# Antibody Fv mutations at the interface with a hemerythrin family protein

The target was a hemerythrin family protein from Betaproteobacteria: MSMMEWNDNLVLGHSRIDADHKRLVGLINQLSDAMAGGKGKNVCGHVLDELIAYTRTHFAMEEQLMATHRYARALDHKTEHAKLVEEVLDFKSKYDAGTVTLSVSLLRFLVEWLTHHILESDKDLAQAIPPG

The starting Fv, numbered sequentially along each chain, was: VH: EVQLVESGGGLVKPGGSLKLSCTASGFTFSDYYMSWVRQTPEKRLEWVAFIRYGGSYGYYPDTVKGRFTISRDNAENTLYLQMSSLKSEDTAIYYCARRKGLRFEYWGLGTTLTVSS VL: DIQMTQSPSSLSASLGGRVTITCKASQDVNSILAWYQHKPGKGPRLLIHYADELQPGIPSRFSGSGSGRDYSFSISNLEPEDVATYYCLQTFNGYSFGAGTKLELK

Predicted starting complex, target first:
């Protein structure tokens, strides 16, 4: 069973946002698969790096959309982005130092965060701008 | 140690207004989304509103949108719900809840609103 | 809107026994499903999130399971303090509570 199932309820109707979200779901599932397959710290660390890098790219794209369209709730949305980036970078630093390990609880945090981001924060953004 | 204390409930006539308060302690208030959830006389639970960290905008279901305003004062560790154009179906116990991710982790004891002629 | 069908609406069980409560979602909620305990005069208490993960401080006699649309909640070794109304909540898309299950002891 995938850690996070992509389905029609996650589709917001903005082509670029939807494509990025689908890839983020895929990366969470790749991290889950690497953990379940007993991959070593370096393989799991690489998948985690890809997830973090893509998340930051996705946030940068959304922040450009918010600026271009003068999105009224941009500050709240950017604060949400900044808090997640802070959390995942802190985790990655500890992971590289060997003081924490990947866990199902981390994966569940990412799934819950991404679900909230898609269906509350980005839904509000997508409704306020033209389809991509 | 987490404590949420609601106040301001009472009896109001239809069309009236009332403001609820919730005082928080035992945690860093500004690090959490806050929410209101209500329990109807039929014992059903319904989400009413949430507000993000900075408190610029509230989020509402259609049943209360335009009539209710959630707000927060992070300096005073206090959450508010301003309710107007009240209807009999707004009669409920109103709970303040701390939200982490998609979870209502901690709830207060509730404050009762009765909307009746 | 996602509808949650919670069953049964009430049940009665003996001390030390086991009960199971179910919630069925009208669509897949990706295990983003929580269970709450509510006692009169108190606020609801989060017991389980993500279908099966116990909150810190919640006794292990509480458990949850399920995926997709079908979720279950069980209490084993029932104690007098377990008399309450129990609710499921999906938060995958919007907020939908089950109608509640009132648990009484025989």
């Amino acid at each position: 069973m995938s850690m996070m199932e992509w389905n029609d309820n996650l589709v917001l109707g903005h082509s670029r946002i939807d494509a990025d979200h689908k890839r983020l779901v895929g990366l969470i599932n790749q991290l889950s698969d690497a953990m379940a397959g007993g991959k070593g710290k370096n393989v799991c660390g690489h998948v985690l790096d890809e997830l973090i890098a893509y998340t930051r790219t996705h946030f940068a794209m959304e922040e450009q959309l918010m600026a271009t369209h003068r999105y009224a709730r941009a500050l709240d949305h950017k604060t949400e982005h900044a808090k997640l980036v802070e959390e995942v970078l802190d985790f990655k630093s500890k992971y590289d130092a060997g003081t924490v390990t990947l866990s199902v609880s981390l994966l569940r945090f990412l799934v819950e965060w991404l679900t909230h981001h898609i269906l509350e924060s980005d839904k509000d953004l997508a409704q306020a701008i033209p389809p991509g | 140690e987490v404590q949420l204390v609601e106040s301001g409930g009472g009896l109001v006539k239809p069309g009236g207004s009332l403001k609820l308060s919730c005082t928080a302690s035992g945690f860093t208030f500004s690090d959490y989304y806050m929410s209101w959830v209500r329990q109807t006389p039929e014992k059903r639970l319904e989400w009413v509103a949430f507000i993000r960290y900075g408190g610029s905008y509230g989020y509402y279901p259609d049943t209360v949108k335009g009539r209710f305003t959630i707000s927060r004062d992070n300096a005073e560790n206090t959450l508010y719900l301003q309710m107007s154009s009240l209807k009999s179906e707004d009669t409920a116990i109103y709970y303040c809840a701390r939200r982490k991710g998609l979870r209502f982790e901690y709830w207060g004891l509730g404050t009762t609103l009765t909307v009746s002629s | 809107d996602i509808q949650m069908t919670q069953s049964p609406s009430s049940l009665s069980a003996s001390l030390g026994g086991r009960v199971t409560i179910t919630c069925k979602a009208s669509q897949d909620v990706n295990s983003i499903l929580a269970w709450y305990q509510h006692k009169p005069g108190k606020g609801p208490r989060l017991l389980i999130h993500y279908a099966d993960e116990l909150q810190p401080g919640i006794p292990s006699r509480f458990s949850g399971s399920g995926s997709g649309r079908d979720y279950s909640f069980s209490i084993s070794n029932l104690e007098p303090e377990d008399v309450a109304t129990y609710y499921c909540l999906q938060t995958f898309n919007g907020y939908s509570f089950g109608a509640g299950t009132k648990l009484e002891l025989k």

All structures and binding effects described here were predicted by computation, and none was measured.

## Heavy-chain loops CDR-H3 and CDR-H2

Heavy-chain G101L increased predicted affinity over the starting design and was carried forward. The glycine had made no consistent contact, whereas the leucine lay against target F109, E112 and W113. Covering this partly aromatic patch with a nonpolar side chain probably outweighed the loss of hydrogen bonds elsewhere, to target S121 and N9.

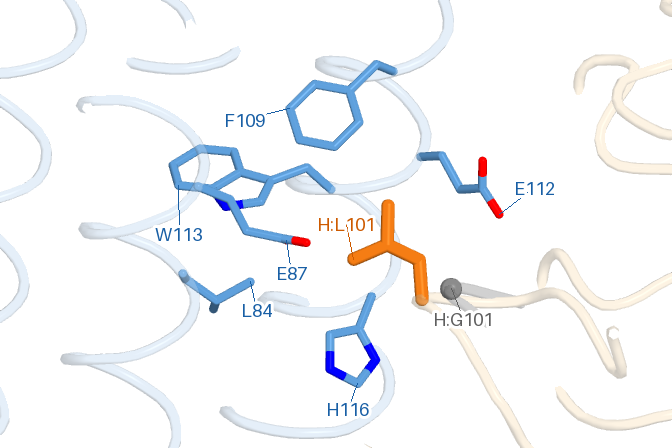
Heavy-chain G101L is shown with the old residue in gray, the new side chain in orange and target residues, including F109, E112 and W113, in blue. Throughout, dashed lines are the polar contacts of just the one model drawn; the text follows the consensus of the predictions, so the two can differ.

Heavy-chain G55H and S56D made the modelled interaction stronger, and both were kept. The histidine rested on target L75 and D76 and formed a backbone hydrogen bond with D76, which the glycine had only grazed. The aspartate reached target R73, although it also brought a negative charge near D76. Nearby, heavy-chain R52 gained a salt bridge to target E80. The loop appeared to fit more closely, but neither mutation could be credited alone.

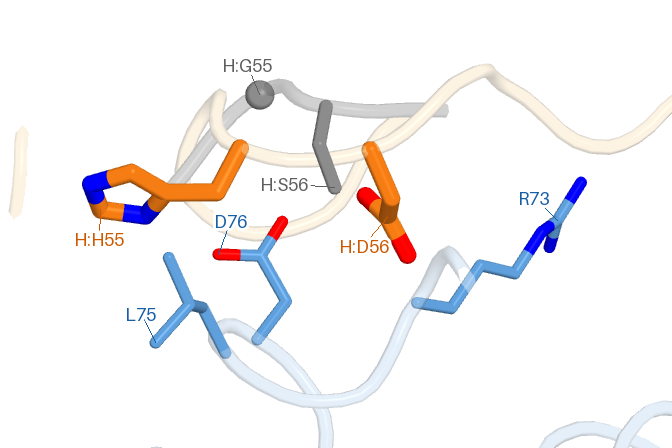
Heavy-chain G55H and S56D are shown with target R73, L75 and D76.

With heavy-chain Y53Q and D56E, computed binding went down sharply from the best design so far. The tyrosine had spanned target D76, T79, E80 and K83, while the glutamine merely brushed K83. The glutamate gave up the aspartate's packing and backbone hydrogen bond but stayed near the like charge of target D76. Losing the broad ring and leaving that repulsion uncompensated may both have contributed.

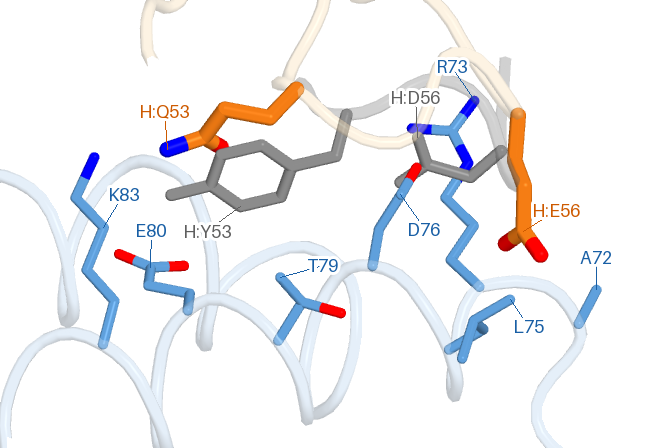
Heavy-chain Y53Q and D56E are shown with target R73, D76, T79, E80 and K83.

The mutant carrying heavy-chain G58S and L101S had much lower predicted affinity. Heavy-chain position 58 lost its backbone hydrogen bond to target R73, perhaps because the loop depended on glycine's flexibility. The small, polar serine at position 101 hardly reached target E112 and W113 and left F109 altogether, consistent with a need for nonpolar bulk there.

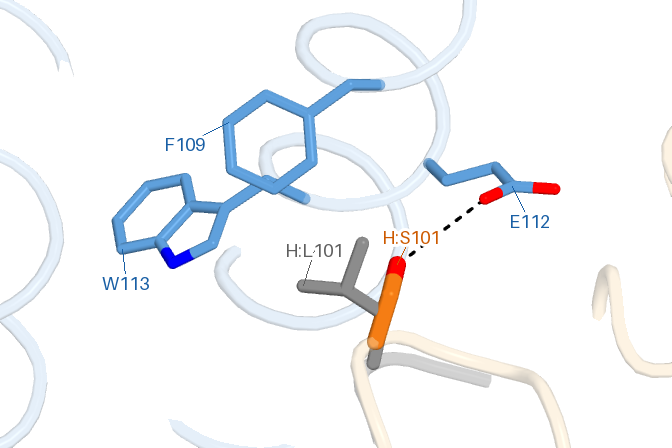
Heavy-chain L101S is shown with target F109, E112 and W113.

## The light-chain loops and their heavy-chain partners

Light-chain D52S and F92Q made the modelled interaction much weaker. The neutral serine could not replace the aspartate's salt bridge to target R108. The glutamine lay against target L119 instead of T115, and heavy-chain L102 lost its contacts with target E112 and T115. Either the missing charge pair or the disturbed packing could have accounted for the decline.

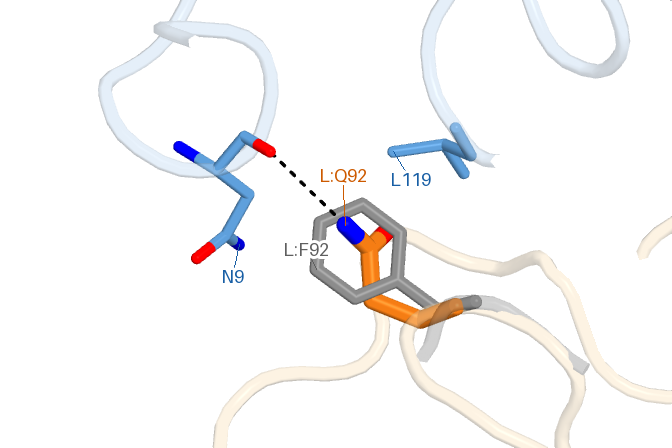
Light-chain F92Q is shown with target N9 and L119, with the earlier binder superimposed on the new pose.

Heavy-chain R103F together with light-chain F92Y greatly decreased predicted affinity. The arginine had formed a salt bridge with target E112, and light-chain F92 had rested on target T115. The mutant could not be placed reliably on the target, so its contacts offered no explanation, although removing the charge that complemented E112 was a plausible cause.

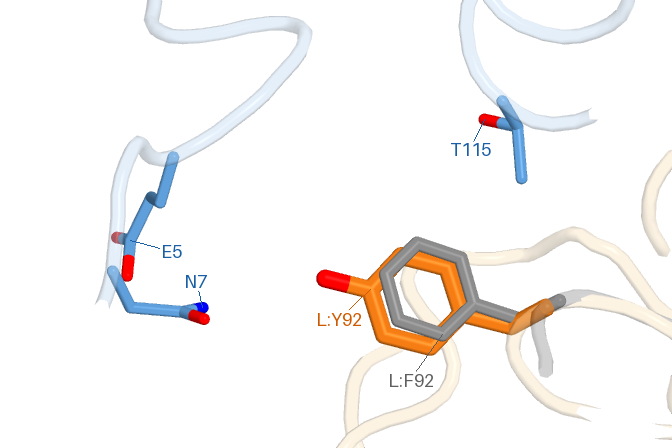
Light-chain F92Y is shown with target E5, N7 and T115, with the mutant superimposed on the earlier design's pose.

For heavy-chain H55K with light-chain Y50D, computed binding went down steeply. The antibody adopted a different pose, in which the lysine had no lasting contact in place of the histidine's with target L75 and D76. The aspartate hydrogen-bonded to target S105, whereas the tyrosine had covered R108 and V111. With the whole pose altered, the loss could not be traced to one contact.

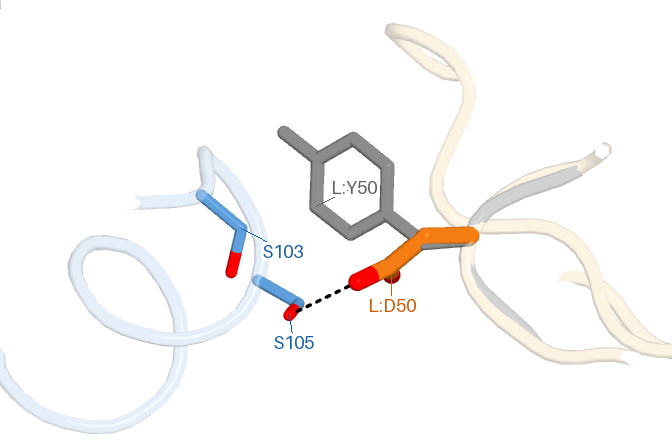
Light-chain Y50D is shown with target S103 and S105, with the earlier binder superimposed on the new pose.

## Contacts around target D76 and E120

Heavy-chain G54Y and H55N left predicted affinity about the same and were not adopted. The tyrosine kept the backbone hydrogen bond to target D76, added packing against L75, D76 and T79, and hydrogen-bonded to T79. However, the asparagine lost the histidine's contacts, and heavy-chain R52 lost its salt bridge to target E80. Gains and losses may have cancelled.

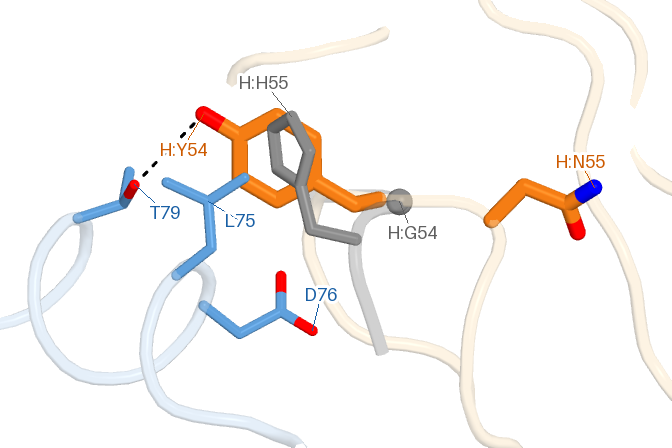
Heavy-chain G54Y and H55N are shown with target L75, D76 and T79.

With heavy-chain L101V and light-chain Y95R, computed binding went up, and this mutant became the best design so far. The shorter valine still lay against target E112 and W113 but no longer reached F109, suggesting that this contact was dispensable. The arginine replaced a hydrogen bond to target E120 with a salt bridge. Charge pairing was a plausible benefit, although the effects of the two mutations were not separated.

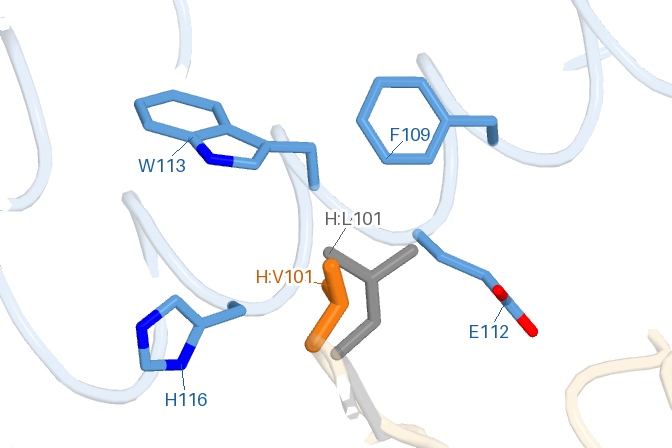
Heavy-chain L101V is shown with target F109, E112, W113 and H116.

Heavy-chain R99Y decreased predicted affinity. The arginine had hydrogen-bonded to target H116 and formed a salt bridge with E120, while the tyrosine found no stable partner. Heavy-chain Y33 and F50 also lost their packing against those two target residues. Light-chain R95 apparently did not make this other positive charge near target E120 redundant.

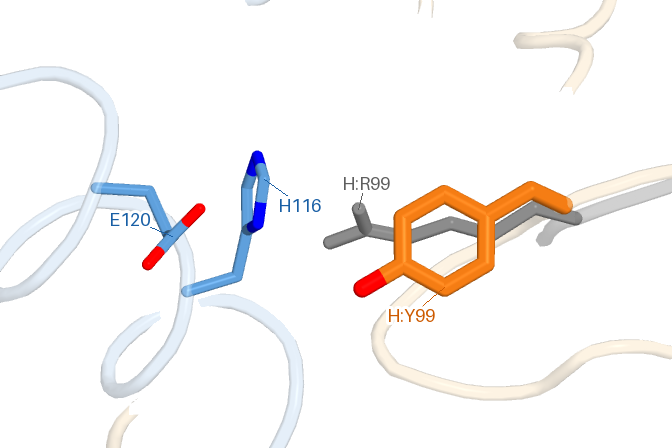
Heavy-chain R99Y is shown with target H116 and E120.

Computed binding held steady with heavy-chain H55L, so the histidine stayed. The leucine reproduced both the packing against target L75 and D76 and the backbone hydrogen bond to D76. These contacts therefore seemed not to require histidine's polar ring.

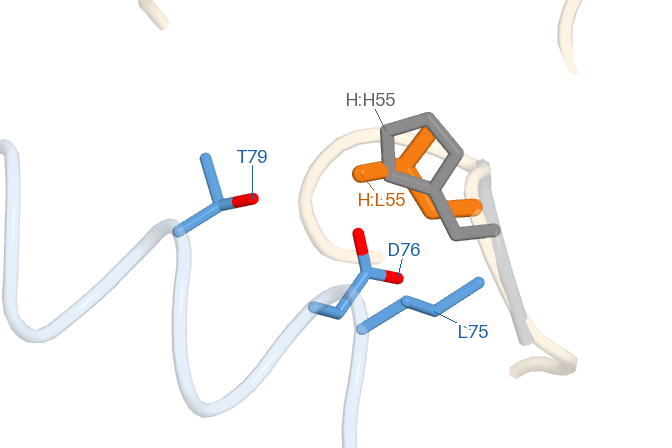
Heavy-chain H55L is shown with target L75, D76 and T79.

## Contacts around target T115 and R73

The modelled interaction got weaker with light-chain I32F and E53D. The phenylalanine added target V111 to the isoleucine's contacts with E112 and T115, but light-chain Y50 lost touch with target V111, as did heavy-chain L102 with T115. The larger ring may have displaced its neighbors. The shorter aspartate retained the salt bridge to target R108 but not the hydrogen bond to S105.

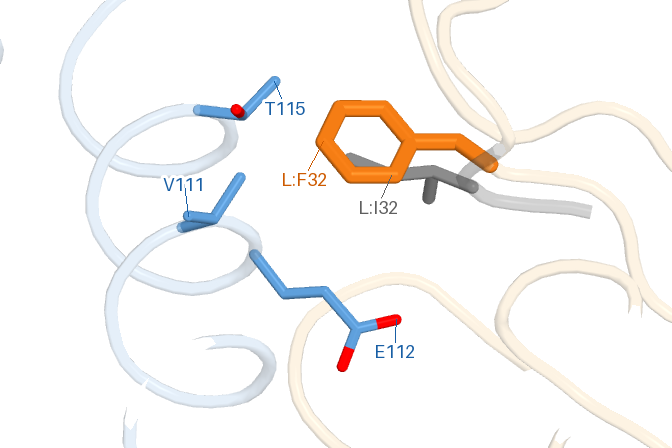
Light-chain I32F is shown with target V111, E112 and T115.

Heavy-chain Y59W made little difference to predicted affinity and was not kept. The tryptophan remained against target R73 and extended to E120 and D124, but lacked the tyrosine's hydrogen bond to R73. Hydrogen bonds elsewhere, to target H116 and S105, also disappeared, possibly offsetting the added surface.

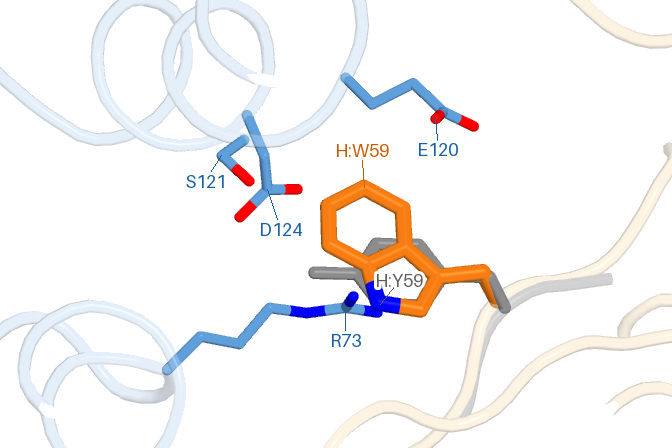
Heavy-chain Y59W is shown with target R73, E120, S121 and D124.

Heavy-chain Y57I and Y59D left the modelled interaction about as strong as before, and both tyrosines were retained. The isoleucine still touched target R73 but lost the backbone hydrogen bond to it. The aspartate exchanged packing and a hydrogen bond for a salt bridge with R73, a gain that repulsion from nearby target D124 may have eroded.

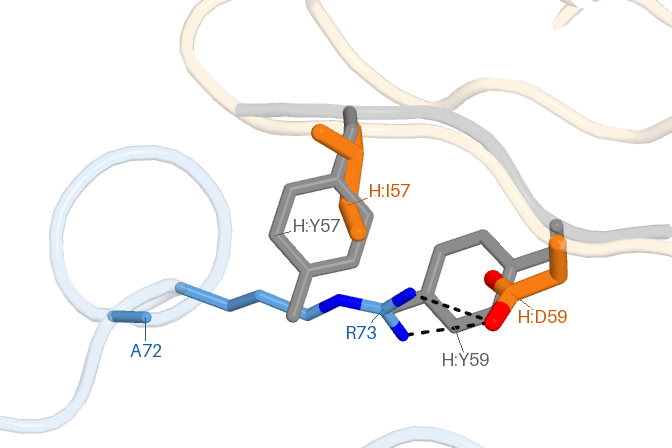
Heavy-chain Y57I and Y59D are shown with target A72 and R73.

Light-chain F92E caused a large decrease in predicted affinity. The phenylalanine had covered target T115 and L119, which the glutamate scarcely reached, and light-chain N30 lost its hydrogen bond to the backbone of target M3. A carboxylate was probably a poor match for this largely nonpolar surface. The result suggested that light-chain F92Q and F92Y might also have contributed to their mutants' losses.

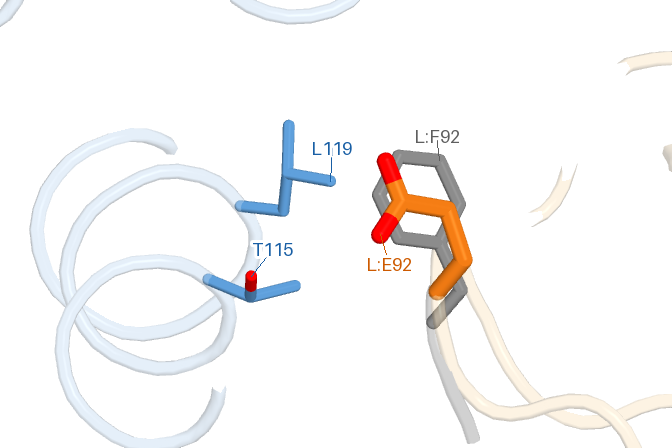
Light-chain F92E is shown with target T115 and L119.

With heavy-chain D31L and Y57K, computed binding was essentially unchanged, and neither was adopted. The leucine gave up a salt bridge to target K83, while the lysine kept only the backbone hydrogen bond to R73. The lost contacts either mattered little or were balanced by new hydrogen bonds from heavy-chain D56 to the backbone of target L75 and D76.

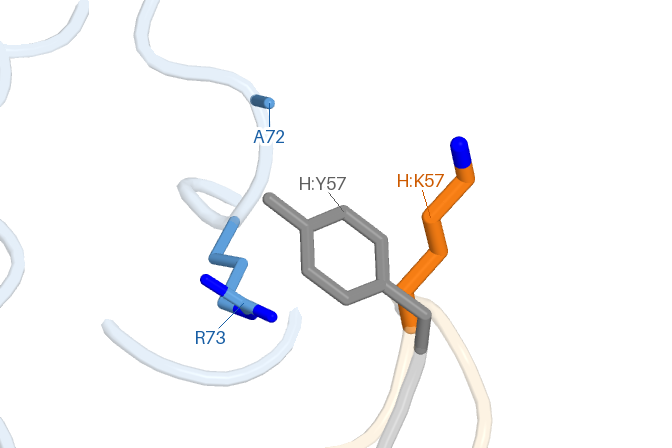
Heavy-chain Y57K is shown with target A72 and R73.

## The whole interface

The best design overall carried heavy-chain G55H, S56D and G101V with light-chain Y95R. Its predicted affinity was far higher than that of the starting design, and its interface was modelled with confidence.

Its sequence was: VH: EVQLVESGGGLVKPGGSLKLSCTASGFTFSDYYMSWVRQTPEKRLEWVAFIRYGHDYGYYPDTVKGRFTISRDNAENTLYLQMSSLKSEDTAIYYCARRKVLRFEYWGLGTTLTVSS VL: DIQMTQSPSSLSASLGGRVTITCKASQDVNSILAWYQHKPGKGPRLLIHYADELQPGIPSRFSGSGSGRDYSFSISNLEPEDVATYYCLQTFNGRSFGAGTKLELK

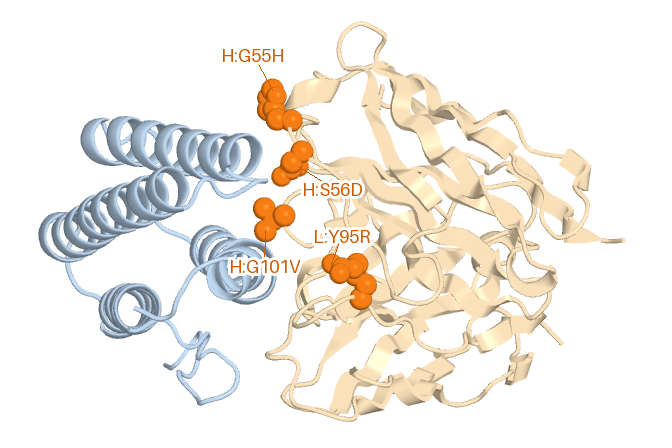
The final complex is shown with the target in pale blue, the binder in pale orange and the side chains that differ from the start as orange spheres.

The predictions favored nonpolar packing along the target helix bearing W113 and L119, supplied by valine or leucine at heavy-chain 101 and phenylalanine at light-chain 92. They also favored complementary charges, with heavy-chain R99 and light-chain R95 facing target E120, heavy-chain R103 facing target E112, and light-chain D52 and E53 facing target R108. Single mutations established the predicted importance of heavy-chain 99 and 101 and light-chain 92, while the other preferences were inferred from paired changes.

Around target R73 to K83, the favored heavy-chain loop had an aromatic Y53, histidine or leucine at 55, a short acidic D56 and glycine at 58. Heavy-chain 31, 57 and 59 tolerated the substitutions tried, without predicted gain. The predictions argued against replacing well-packed nonpolar or aromatic side chains at heavy-chain 53 and 101 or light-chain 50 and 92 with polar ones, against exchanging the CDR-H3 arginines for aromatic rings, and against adding bulk at the expense of neighboring contacts.